Engineer: This site on a bacterial antitoxin mixes acidic and hydrophobic side chains on its helices with basic ones in its loops. How does a nanobody satisfy both surfaces?

The target sequence is: MMDWREHIHSNPDILGGKPVVKGTRISVELILEYFADGCSMQDVLEAYPHITEAQVRAALAFAHDMVAEERTIAERRAA

The starting nanobody is: QVQLQESGGGLVQPGGSLRLSCAASGFRFRFLDMYWVRQAPEKGLEWVSTILRGNGPTYYKESVKGRFTVSRDNAKNTLYLQMNSLKPEDAAQYYCATDKDLGSLEFTIYRGQGTQVTVSS

Co-folded model of the target and the binder:
Amino acid sequence: MMDWREHIHSNPDILGGKPVVKGTRISVELILEYFADGCSMQDVLEAYPHITEAQVRAALAFAHDMVAEERTIAERRAA
Amino acid sequence: QVQLQESGGGLVQPGGSLRLSCAASGFRFRFLDMYWVRQAPEKGLEWVSTILRGNGPTYYKESVKGRFTVSRDNAKNTLYLQMNSLKPEDAAQYYCATDKDLGSLEFTIYRGQGTQVTVSS
């Protein structure tokens, strides 16, 4: 899993603090919507030619870590 | 390439209604926030309304709140503005717009040729 911290950050002045690809207004949420709608990596890169496949993969890695952290919290609560 | 074409403008009396349409192509419409902006003669471009991507929330300039309704049909790639209770100060060239270049922190506004709304007694 790549280290998303080089590519993803939150800034309260950008999209209200949603996680975005650094230097852009492209949120992790928006990238996930593309994939959930059946779009491919190529579709995302065509829509946003200034970002790279590595940055898109970083958004996915960020989302994975958020899901993994939520599972750990839920398991602890249930114990 | 981005193409936006507004229609539905015309001449109405104060208190009248119009429904503007904007046909969009050349981009994935459902993934972009859309805007209505307007320009009266010798004035700057004025924001009127926003509808966020997908089936997102809507936002309005205070002076049109309660009178104007923005909506979108993502299956038809069409943006709408229902304008009720029109006032003389609403007369302007109306443009639909988008900022598709989200890879930049700076806005790059794409808009069509506009459609004229005239309100006269």
């Amino acid at each position: 899993m790549m280290d998303w911290r080089e590519h993803i950050h939150s800034n309260p002045d950008i999209l209200g603090g949603k996680p975005v690809v650094k230097g852009t207004r492209i949120s992790v949420e928006l990238i996930l919507e593309y994939f959930a709608d059946g779009c491919s990596m190529q579709d995302v890169l065509e829509a946003y030619p200034h970002i790279t496949e590595a940055q898109v993969r970083a958004a996915l890695a960020f989302a994975h870590d958020m899901v993994a952290e939520e599972r750990t919290i839920a398991e602890r609560r249930a114990a | 390439q981005v193409q936006l074409q507004e229609s539905g403008g015309g001449l109405v009396q104060p208190g009248g209604s119009l429904r503007l349409s904007c046909a969009a192509s050349g981009f994935r419409f459902r993934f972009l926030d859309m805007y209505w902006v307007r320009q009266a003669p010798e004035k700057g471009l004025e924001w009127v309304s926003t509808i966020l991507r997908g089936n997102g929330p809507t936002y309005y300039k205070e002076s049109v709140k309660g009178r104007f309704t923005v909506s979108r049909d993502n299956a038809k790639n069409t943006l709408y503005l229902q304008m009720n209770s029109l006032k003389p100060e609403d007369a302007a060239q109306y443009y639909c717009a988008t900022d598709k270049d989200l890879g930049s922190l700076e806005f790059t506004i794409y808009r069509g040729q506009g459609t004229q709304v005239t309100v006269s007694s």

Analyst: The structures, and the direction of every change in binding, are computed predictions that no measurement has confirmed. Numbering is sequential along each chain and follows no antibody scheme.

At the start, the binder's Arg28 and Arg30 in CDR1 form salt bridges with target Asp43 and Asp37, while its Phe31 lies against the helical surface. In CDR2, Arg53 pairs with target Glu29 and Glu33. CDR3 gathers around target Arg25.

Engineer: What happens with Lys100Ile and Leu102Gly in the binder's CDR3?

Analyst: Predicted binding is reduced, so the start remains the baseline, the design on which changes are made. Lys100 only grazes target Tyr48, whereas Leu102 rests on target Arg25 and Tyr48 and shares a backbone-to-backbone hydrogen bond with Arg25. The variant cannot be placed reliably. Glycine may cost packing and loosen the loop, but the two changes are not separated.

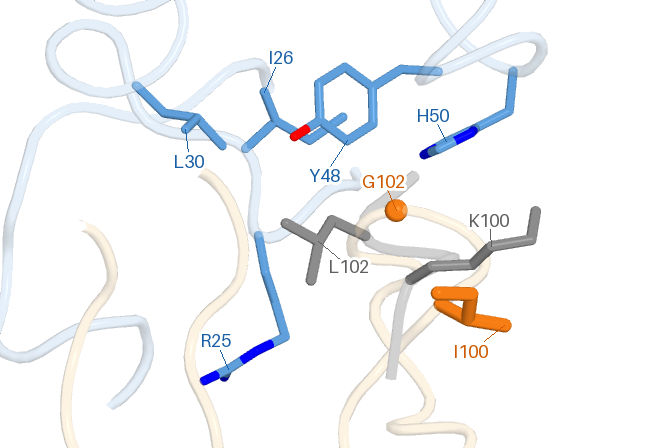
Binder changes Leu102Gly and Lys100Ile near target Arg25, Tyr48 and His50, with old side chains gray, new ones orange and target residues blue. The close-ups each come from a single predicted structure, whose polar contacts are dashed; the text counts only contacts that most of the models share.

Engineer: And Phe107Pro, further along CDR3?

Analyst: It ranks better and becomes the baseline. Phenylalanine lies against target Arg25, while proline hardly reaches it, and binder Glu106 loses its backbone hydrogen bond to that arginine. Those losses don't explain the gain. Proline restricts the backbone, so it may favor a useful loop shape.

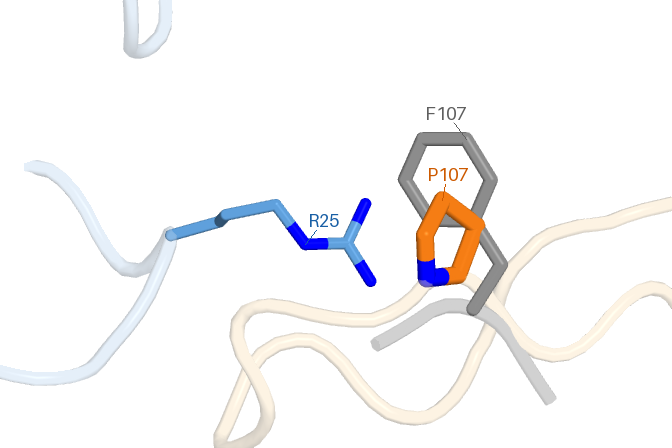
Binder change Phe107Pro beside target Arg25.

Engineer: What does Leu105Gly do?

Analyst: It is predicted to be severely damaging. The binder's leucine covers Gly23 and Thr24 in a target loop, and without its side chain no dependable bound arrangement emerges. Lost packing, added flexibility or both could be responsible.

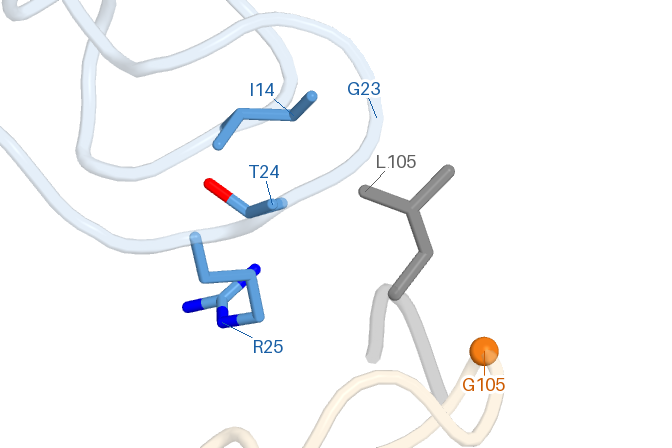
Binder change Leu105Gly with target Ile14, Gly23, Thr24 and Arg25.

Engineer: How about Arg30His together with Leu102Gln?

Analyst: That variant ranks far worse than the baseline, and its placement is uncertain. Histidine is shorter than arginine and mostly neutral, so it would hardly sustain the salt bridge to target Asp37. Glutamine puts a polar amide where leucine meets target Arg25 and Tyr48. Either could contribute.

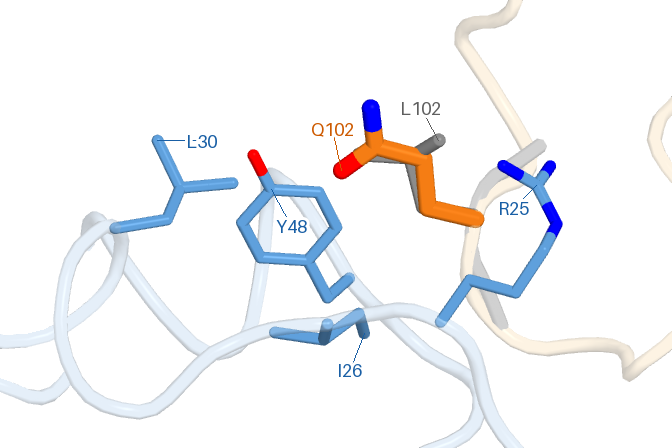
Binder change Leu102Gln with target Arg25, Ile26, Leu30 and Tyr48.

Engineer: What is the effect of Asp101Ser?

Analyst: It is predicted to impair binding and is not kept. This CDR3 position retains its backbone hydrogen bond to target Arg25, and serine even adds another hydrogen bond to it. Perhaps aspartate's negative charge near the arginine is worth more than that extra bond.

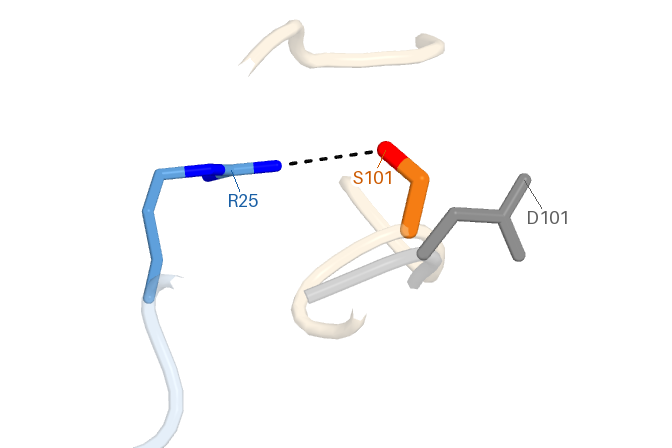
Binder change Asp101Ser beside target Arg25.

Engineer: Suppose Arg28Gly is combined with Asp101Phe.

Analyst: Predicted binding is greatly reduced, with no trustworthy structure to inspect. Glycine cannot form the salt bridge to target Asp43, and phenylalanine puts an uncharged ring at a position whose backbone bonds to target Arg25. Both are plausible costs, but their shares are unknown.

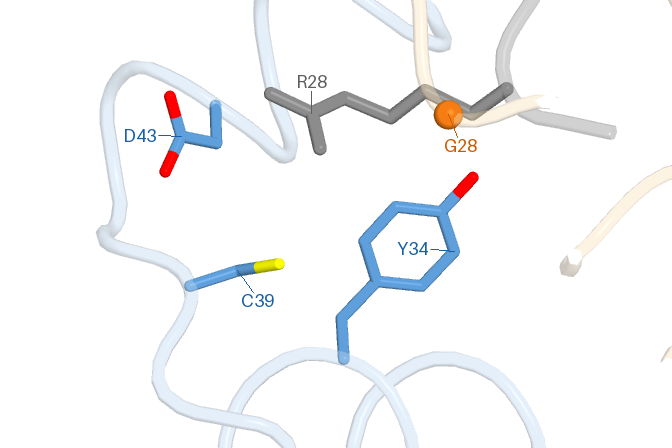
Binder change Arg28Gly with target Tyr34, Cys39 and Asp43.

Engineer: What about Leu102Gln alone?

Analyst: It ranks far worse than the baseline, so this change is sufficient for a large loss without Arg30His. The new contacts are unresolved. Leucine's position against target Arg25 and Tyr48 probably suits a nonpolar group, since an amide gives up favorable bonds to water when buried.

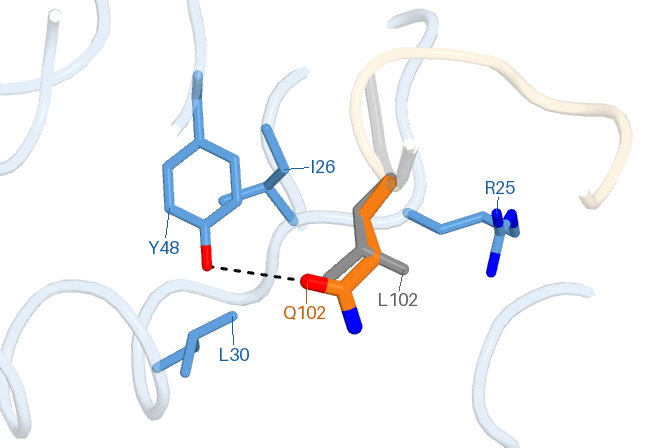
Binder change Leu102Gln among target Arg25, Ile26, Leu30 and Tyr48.

Engineer: How do Phe31Tyr and Asp99Glu fare together?

Analyst: The modelled interface deteriorates sharply, leaving the binder's position in doubt. In the baseline, Phe31 nestles among target Leu30, Glu33, Tyr34, Asp37 and Cys39, and Asp99 forms a salt bridge with target Arg25. The changes add only a hydroxyl and a methylene, which suggests that at least one site has little room for adjustment.

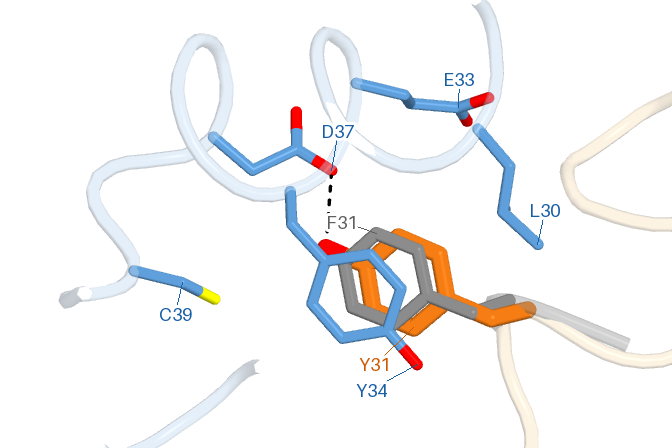
Binder change Phe31Tyr with target Leu30, Glu33, Tyr34, Asp37 and Cys39.

Engineer: And Phe31Asn with Asp99Tyr, at the same positions?

Analyst: This pair is predicted to be highly damaging too, and yields no credible complex. Asparagine lacks the broad ring that covers the target helix, and tyrosine lacks the charge that pairs with target Arg25. Neither change can be blamed individually.

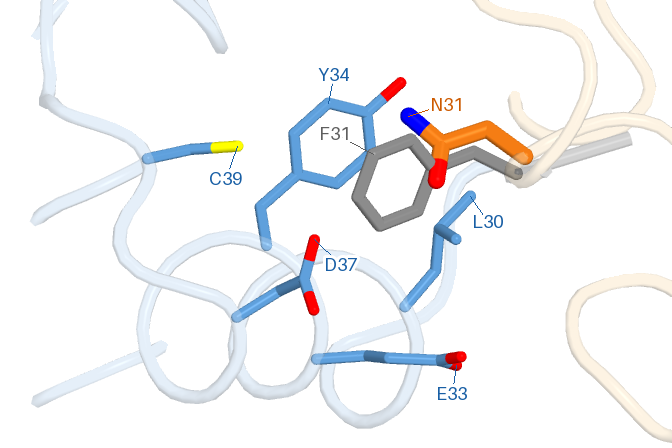
Binder change Phe31Asn, laid onto the earlier design's pose, with target Leu30, Glu33, Tyr34, Asp37 and Cys39.

Engineer: What does Leu102Trp give?

Analyst: Predicted binding is much reduced. Tryptophan is hydrophobic, but the variant finds no reliable fit to replace leucine's against target Arg25 and Tyr48. Taken with glutamine, this suggests that size and shape matter as well as polarity, perhaps because the binder's backbone must also reach Arg25.

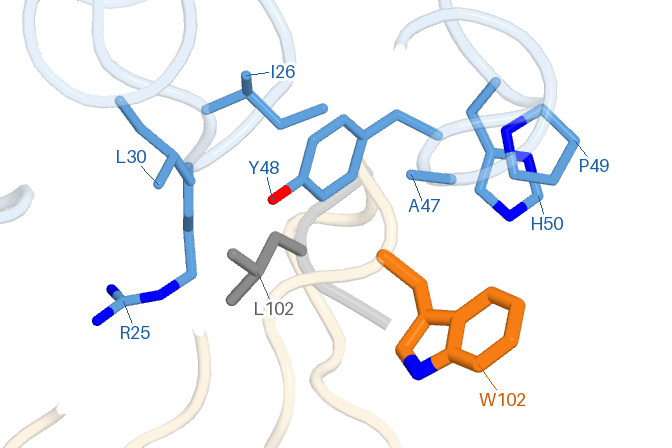
Binder change Leu102Trp with target residues including Arg25, Tyr48 and His50.

Engineer: How about Gly103Phe and Ser104Tyr?

Analyst: They are predicted to be tolerated, ranking about the same, and the baseline stays. Binder Gly103 has a backbone hydrogen bond to target His50, whereas phenylalanine leans on target Thr24, His50 and Ile51. Tyrosine keeps position 104's backbone bond to target Arg25 and adds a hydrogen bond to His50. There is evidently room for rings, but added contacts need not bring a gain.

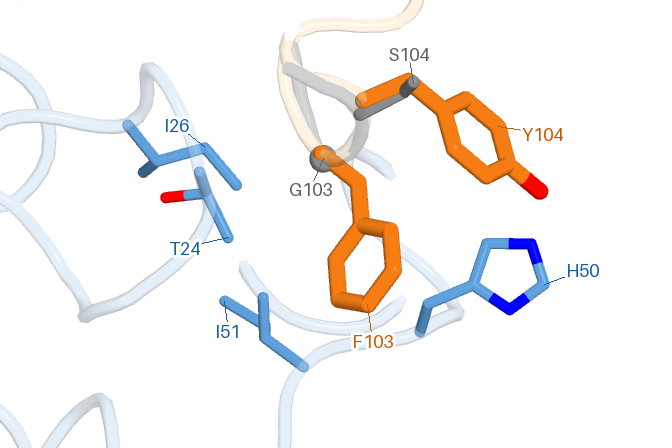
Binder changes Gly103Phe and Ser104Tyr with target Thr24, Ile26, His50 and Ile51.

Engineer: Back in CDR1, what follows from Arg28Gly and Arg30Tyr?

Analyst: The variant ranks far worse and has no well-defined binding mode. These arginines pair with target Asp43 and Asp37, and neither replacement is charged. Removing both probably spoils the match to this acidic patch.

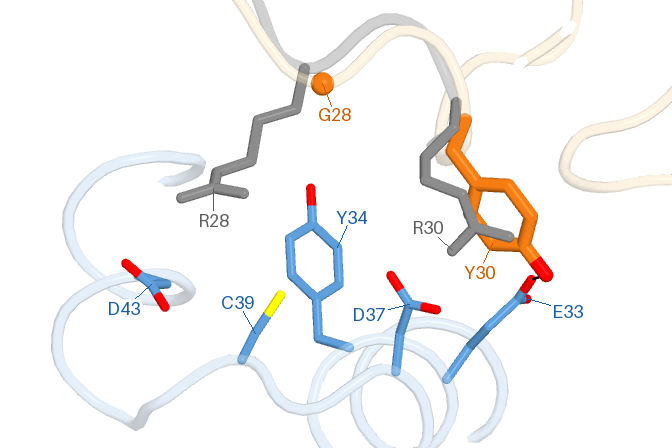
Binder changes Arg28Gly and Arg30Tyr near target Tyr34, Asp37 and Asp43.

Engineer: And Phe31Leu with Leu105Gln?

Analyst: Together they are predicted to impair binding severely. Leucine offers the target helix less surface than phenylalanine, while glutamine brings polarity to the contact with target Gly23 and Thr24. With two changes and an uncertain structure, both explanations remain tentative.

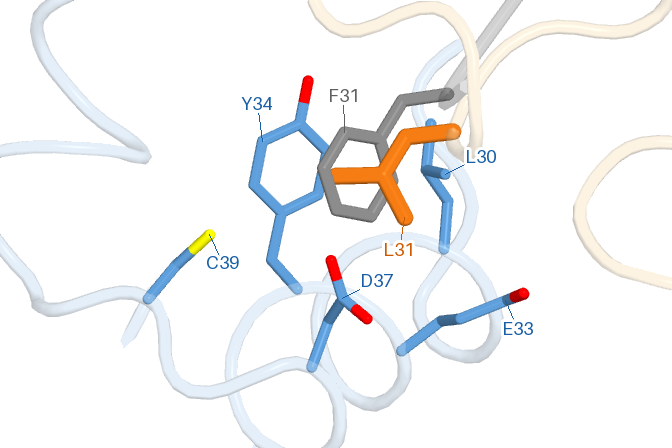
Binder change Phe31Leu with target Leu30, Glu33, Tyr34, Asp37 and Cys39.

Engineer: What does Arg28Ile do by itself?

Analyst: The modelled interface deteriorates. Arginine lies against target Asp43 and pairs with its charge, while isoleucine merely brushes target Tyr34. Binder Phe31 also loses contact with target Cys39. Isoleucine seems to give up the salt bridge without reaching far enough to replace it with packing.

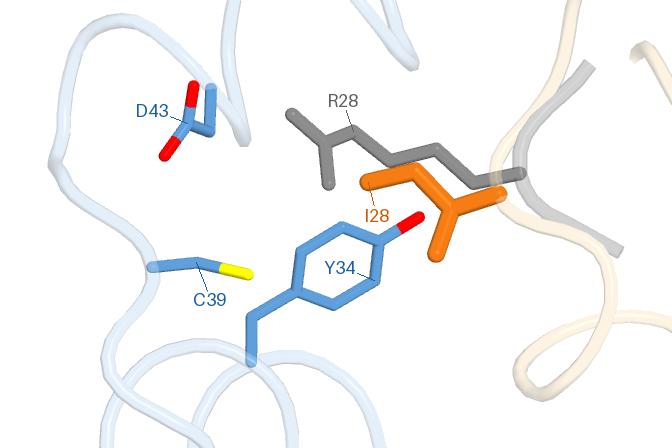
Binder change Arg28Ile with target Tyr34, Cys39 and Asp43.

Engineer: And if Arg28Ile comes with Lys100Thr?

Analyst: Predicted binding falls far below the baseline, and the complex is no longer well defined. The drop is larger than with Arg28Ile alone, although binder Lys100 has no persistent target contact. Contacts don't explain that difference, so lysine may act through overall charge or loop shape.

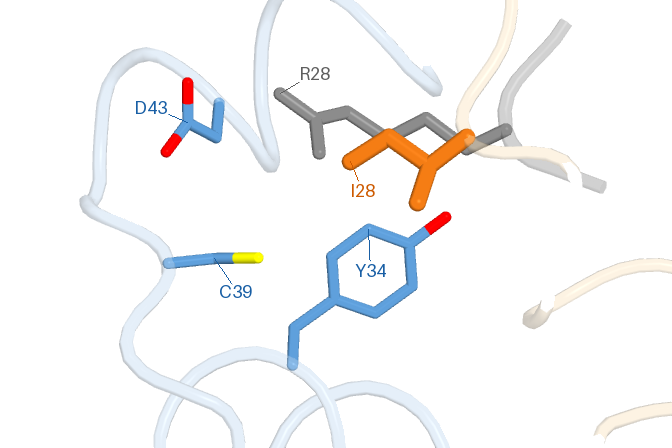
Binder change Arg28Ile near target Tyr34, Cys39 and Asp43.

Engineer: What about Arg28Ile with Ser104Thr?

Analyst: It ranks worse than the baseline. Isoleucine loses the salt bridge to target Asp43 and only skims target Tyr34 and Cys39. Threonine preserves the backbone hydrogen bond to target Arg25. The result resembles Arg28Ile alone, suggesting that threonine makes little difference.

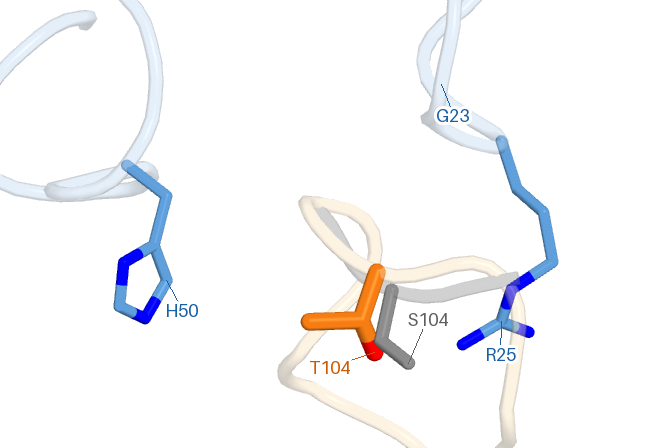
Binder change Ser104Thr with target Gly23, Arg25 and His50.

Engineer: How do Leu52Glu in CDR2 and Gly103Lys in CDR3 fare?

Analyst: Predicted binding is improved, and both join Phe107Pro in the baseline. Binder position 52 has no lasting target contact before or after. Lys103 rests against target His50 and makes a backbone hydrogen bond to target Arg25, where glycine's went to His50.

Elsewhere, binder Phe27 gains contact with target Ala47 and Tyr48, and binder Arg28 shifts its packing from target Asp43 to Cys39 while keeping the salt bridge. Binder Asp101 and Ser104 lose their backbone bonds to Arg25. The gain may reflect this broader rearrangement, and neither change can take sole credit.

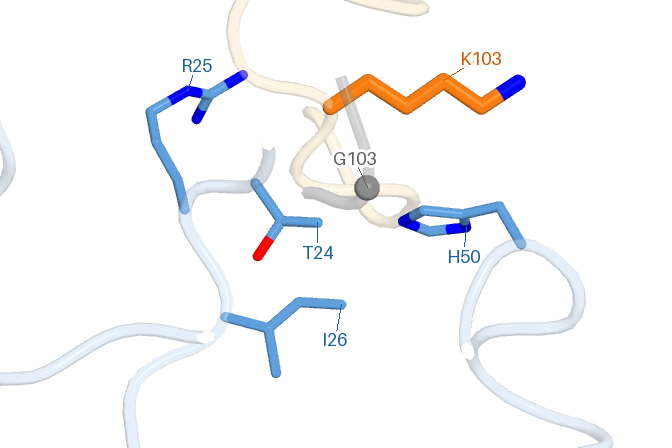
Binder change Gly103Lys with target Thr24, Arg25, Ile26 and His50.

Engineer: From there, what do Arg28Phe and Lys103Asp do?

Analyst: They are predicted to be advantageous, and the variant becomes the baseline. Phe28 gives up the salt bridge but spreads across target Tyr34, Asp43 and Ala47, plausibly supplying the packing that isoleucine lacks. Asp103 sits against target Tyr48 and His50, hydrogen bonding to both the backbone and side chain of His50.

Binder Asp101 and Ser104 regain their backbone bonds to target Arg25, and binder Leu105 gains contact with target Gly23. In exchange, Phe27 loses its recent contacts and Asp101 loses a backbone bond to His50. Both new side chains look useful, but their effects are not isolated.

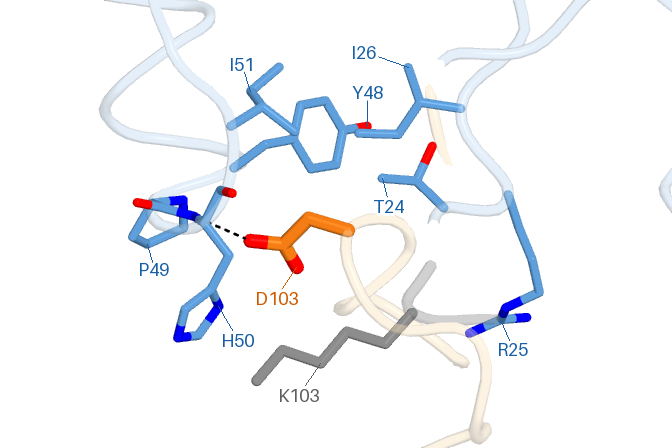
Binder change Lys103Asp with target residues including Arg25, Tyr48 and His50.

Engineer: What happens with Phe28Ile and Asp103Gly?

Analyst: The modelled interface deteriorates greatly, so neither is kept. Ile28 scarcely meets target Tyr34. Gly103 loses aspartate's packing and bonds to target His50, retaining only faint contact with target Gly23, Thr24 and Ile26. Binder Arg30 also loses packing against target Asp37, though binder Leu105 gains target Ile14. This supports a contribution from Phe28, Asp103 or both.

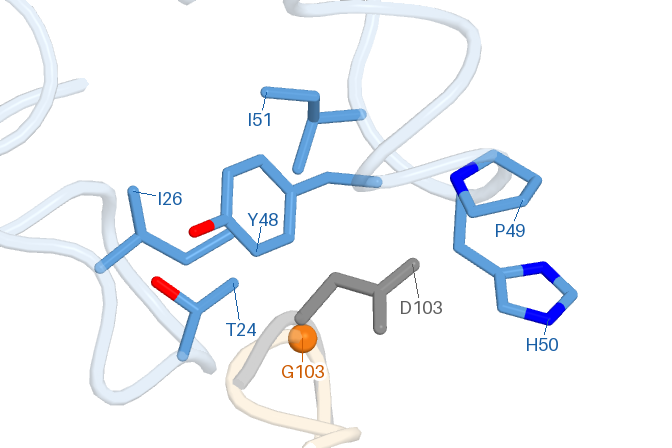
Binder change Asp103Gly with target residues including Thr24, Ile26, Tyr48 and His50.

Engineer: Which design ranks best overall?

Analyst: The one carrying Arg28Phe, Leu52Glu, Gly103Asp and Phe107Pro relative to the start. It ranks far better than the starting design, and its interface is predicted with confidence.

Its sequence is: QVQLQESGGGLVQPGGSLRLSCAASGFFFRFLDMYWVRQAPEKGLEWVSTIERGNGPTYYKESVKGRFTVSRDNAKNTLYLQMNSLKPEDAAQYYCATDKDLDSLEPTIYRGQGTQVTVSS

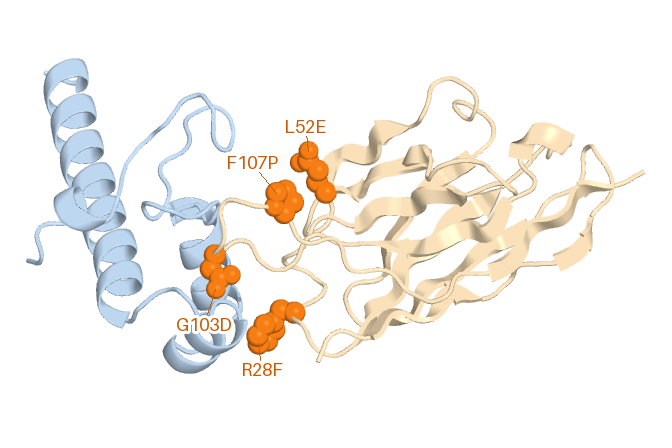
The whole final complex, with the target pale blue, the binder pale orange and side chains that differ from the start as orange spheres.

Engineer: So what does this target want from a binder?

Analyst: On the helical surface, the predictions favor aromatic packing flanked by positive charge. Binder Phe28 and Phe31 lie around target Tyr34, while binder Arg30 pairs with target Asp37 and binder Arg53 with target Glu29 and Glu33. The evidence for Phe28, Arg30 and Phe31 comes from paired changes, and Arg53 is never varied.

At the target's loops, they favor a CDR3 that surrounds Arg25 with backbone hydrogen bonds and the acidic Asp99 and Asp101. Leucines suit binder positions 102 and 105, and Asp103 provides a short hydrogen-bond acceptor for target His50. Proline is preferred to phenylalanine at 107 despite making little contact.

They disfavor glutamine or tryptophan at binder position 102, glycine at 105, serine at 101 and isoleucine at 28. Replacing Phe31, Asp99 or Lys100 also looks risky, as does removing a CDR1 salt bridge without supplying packing in its place.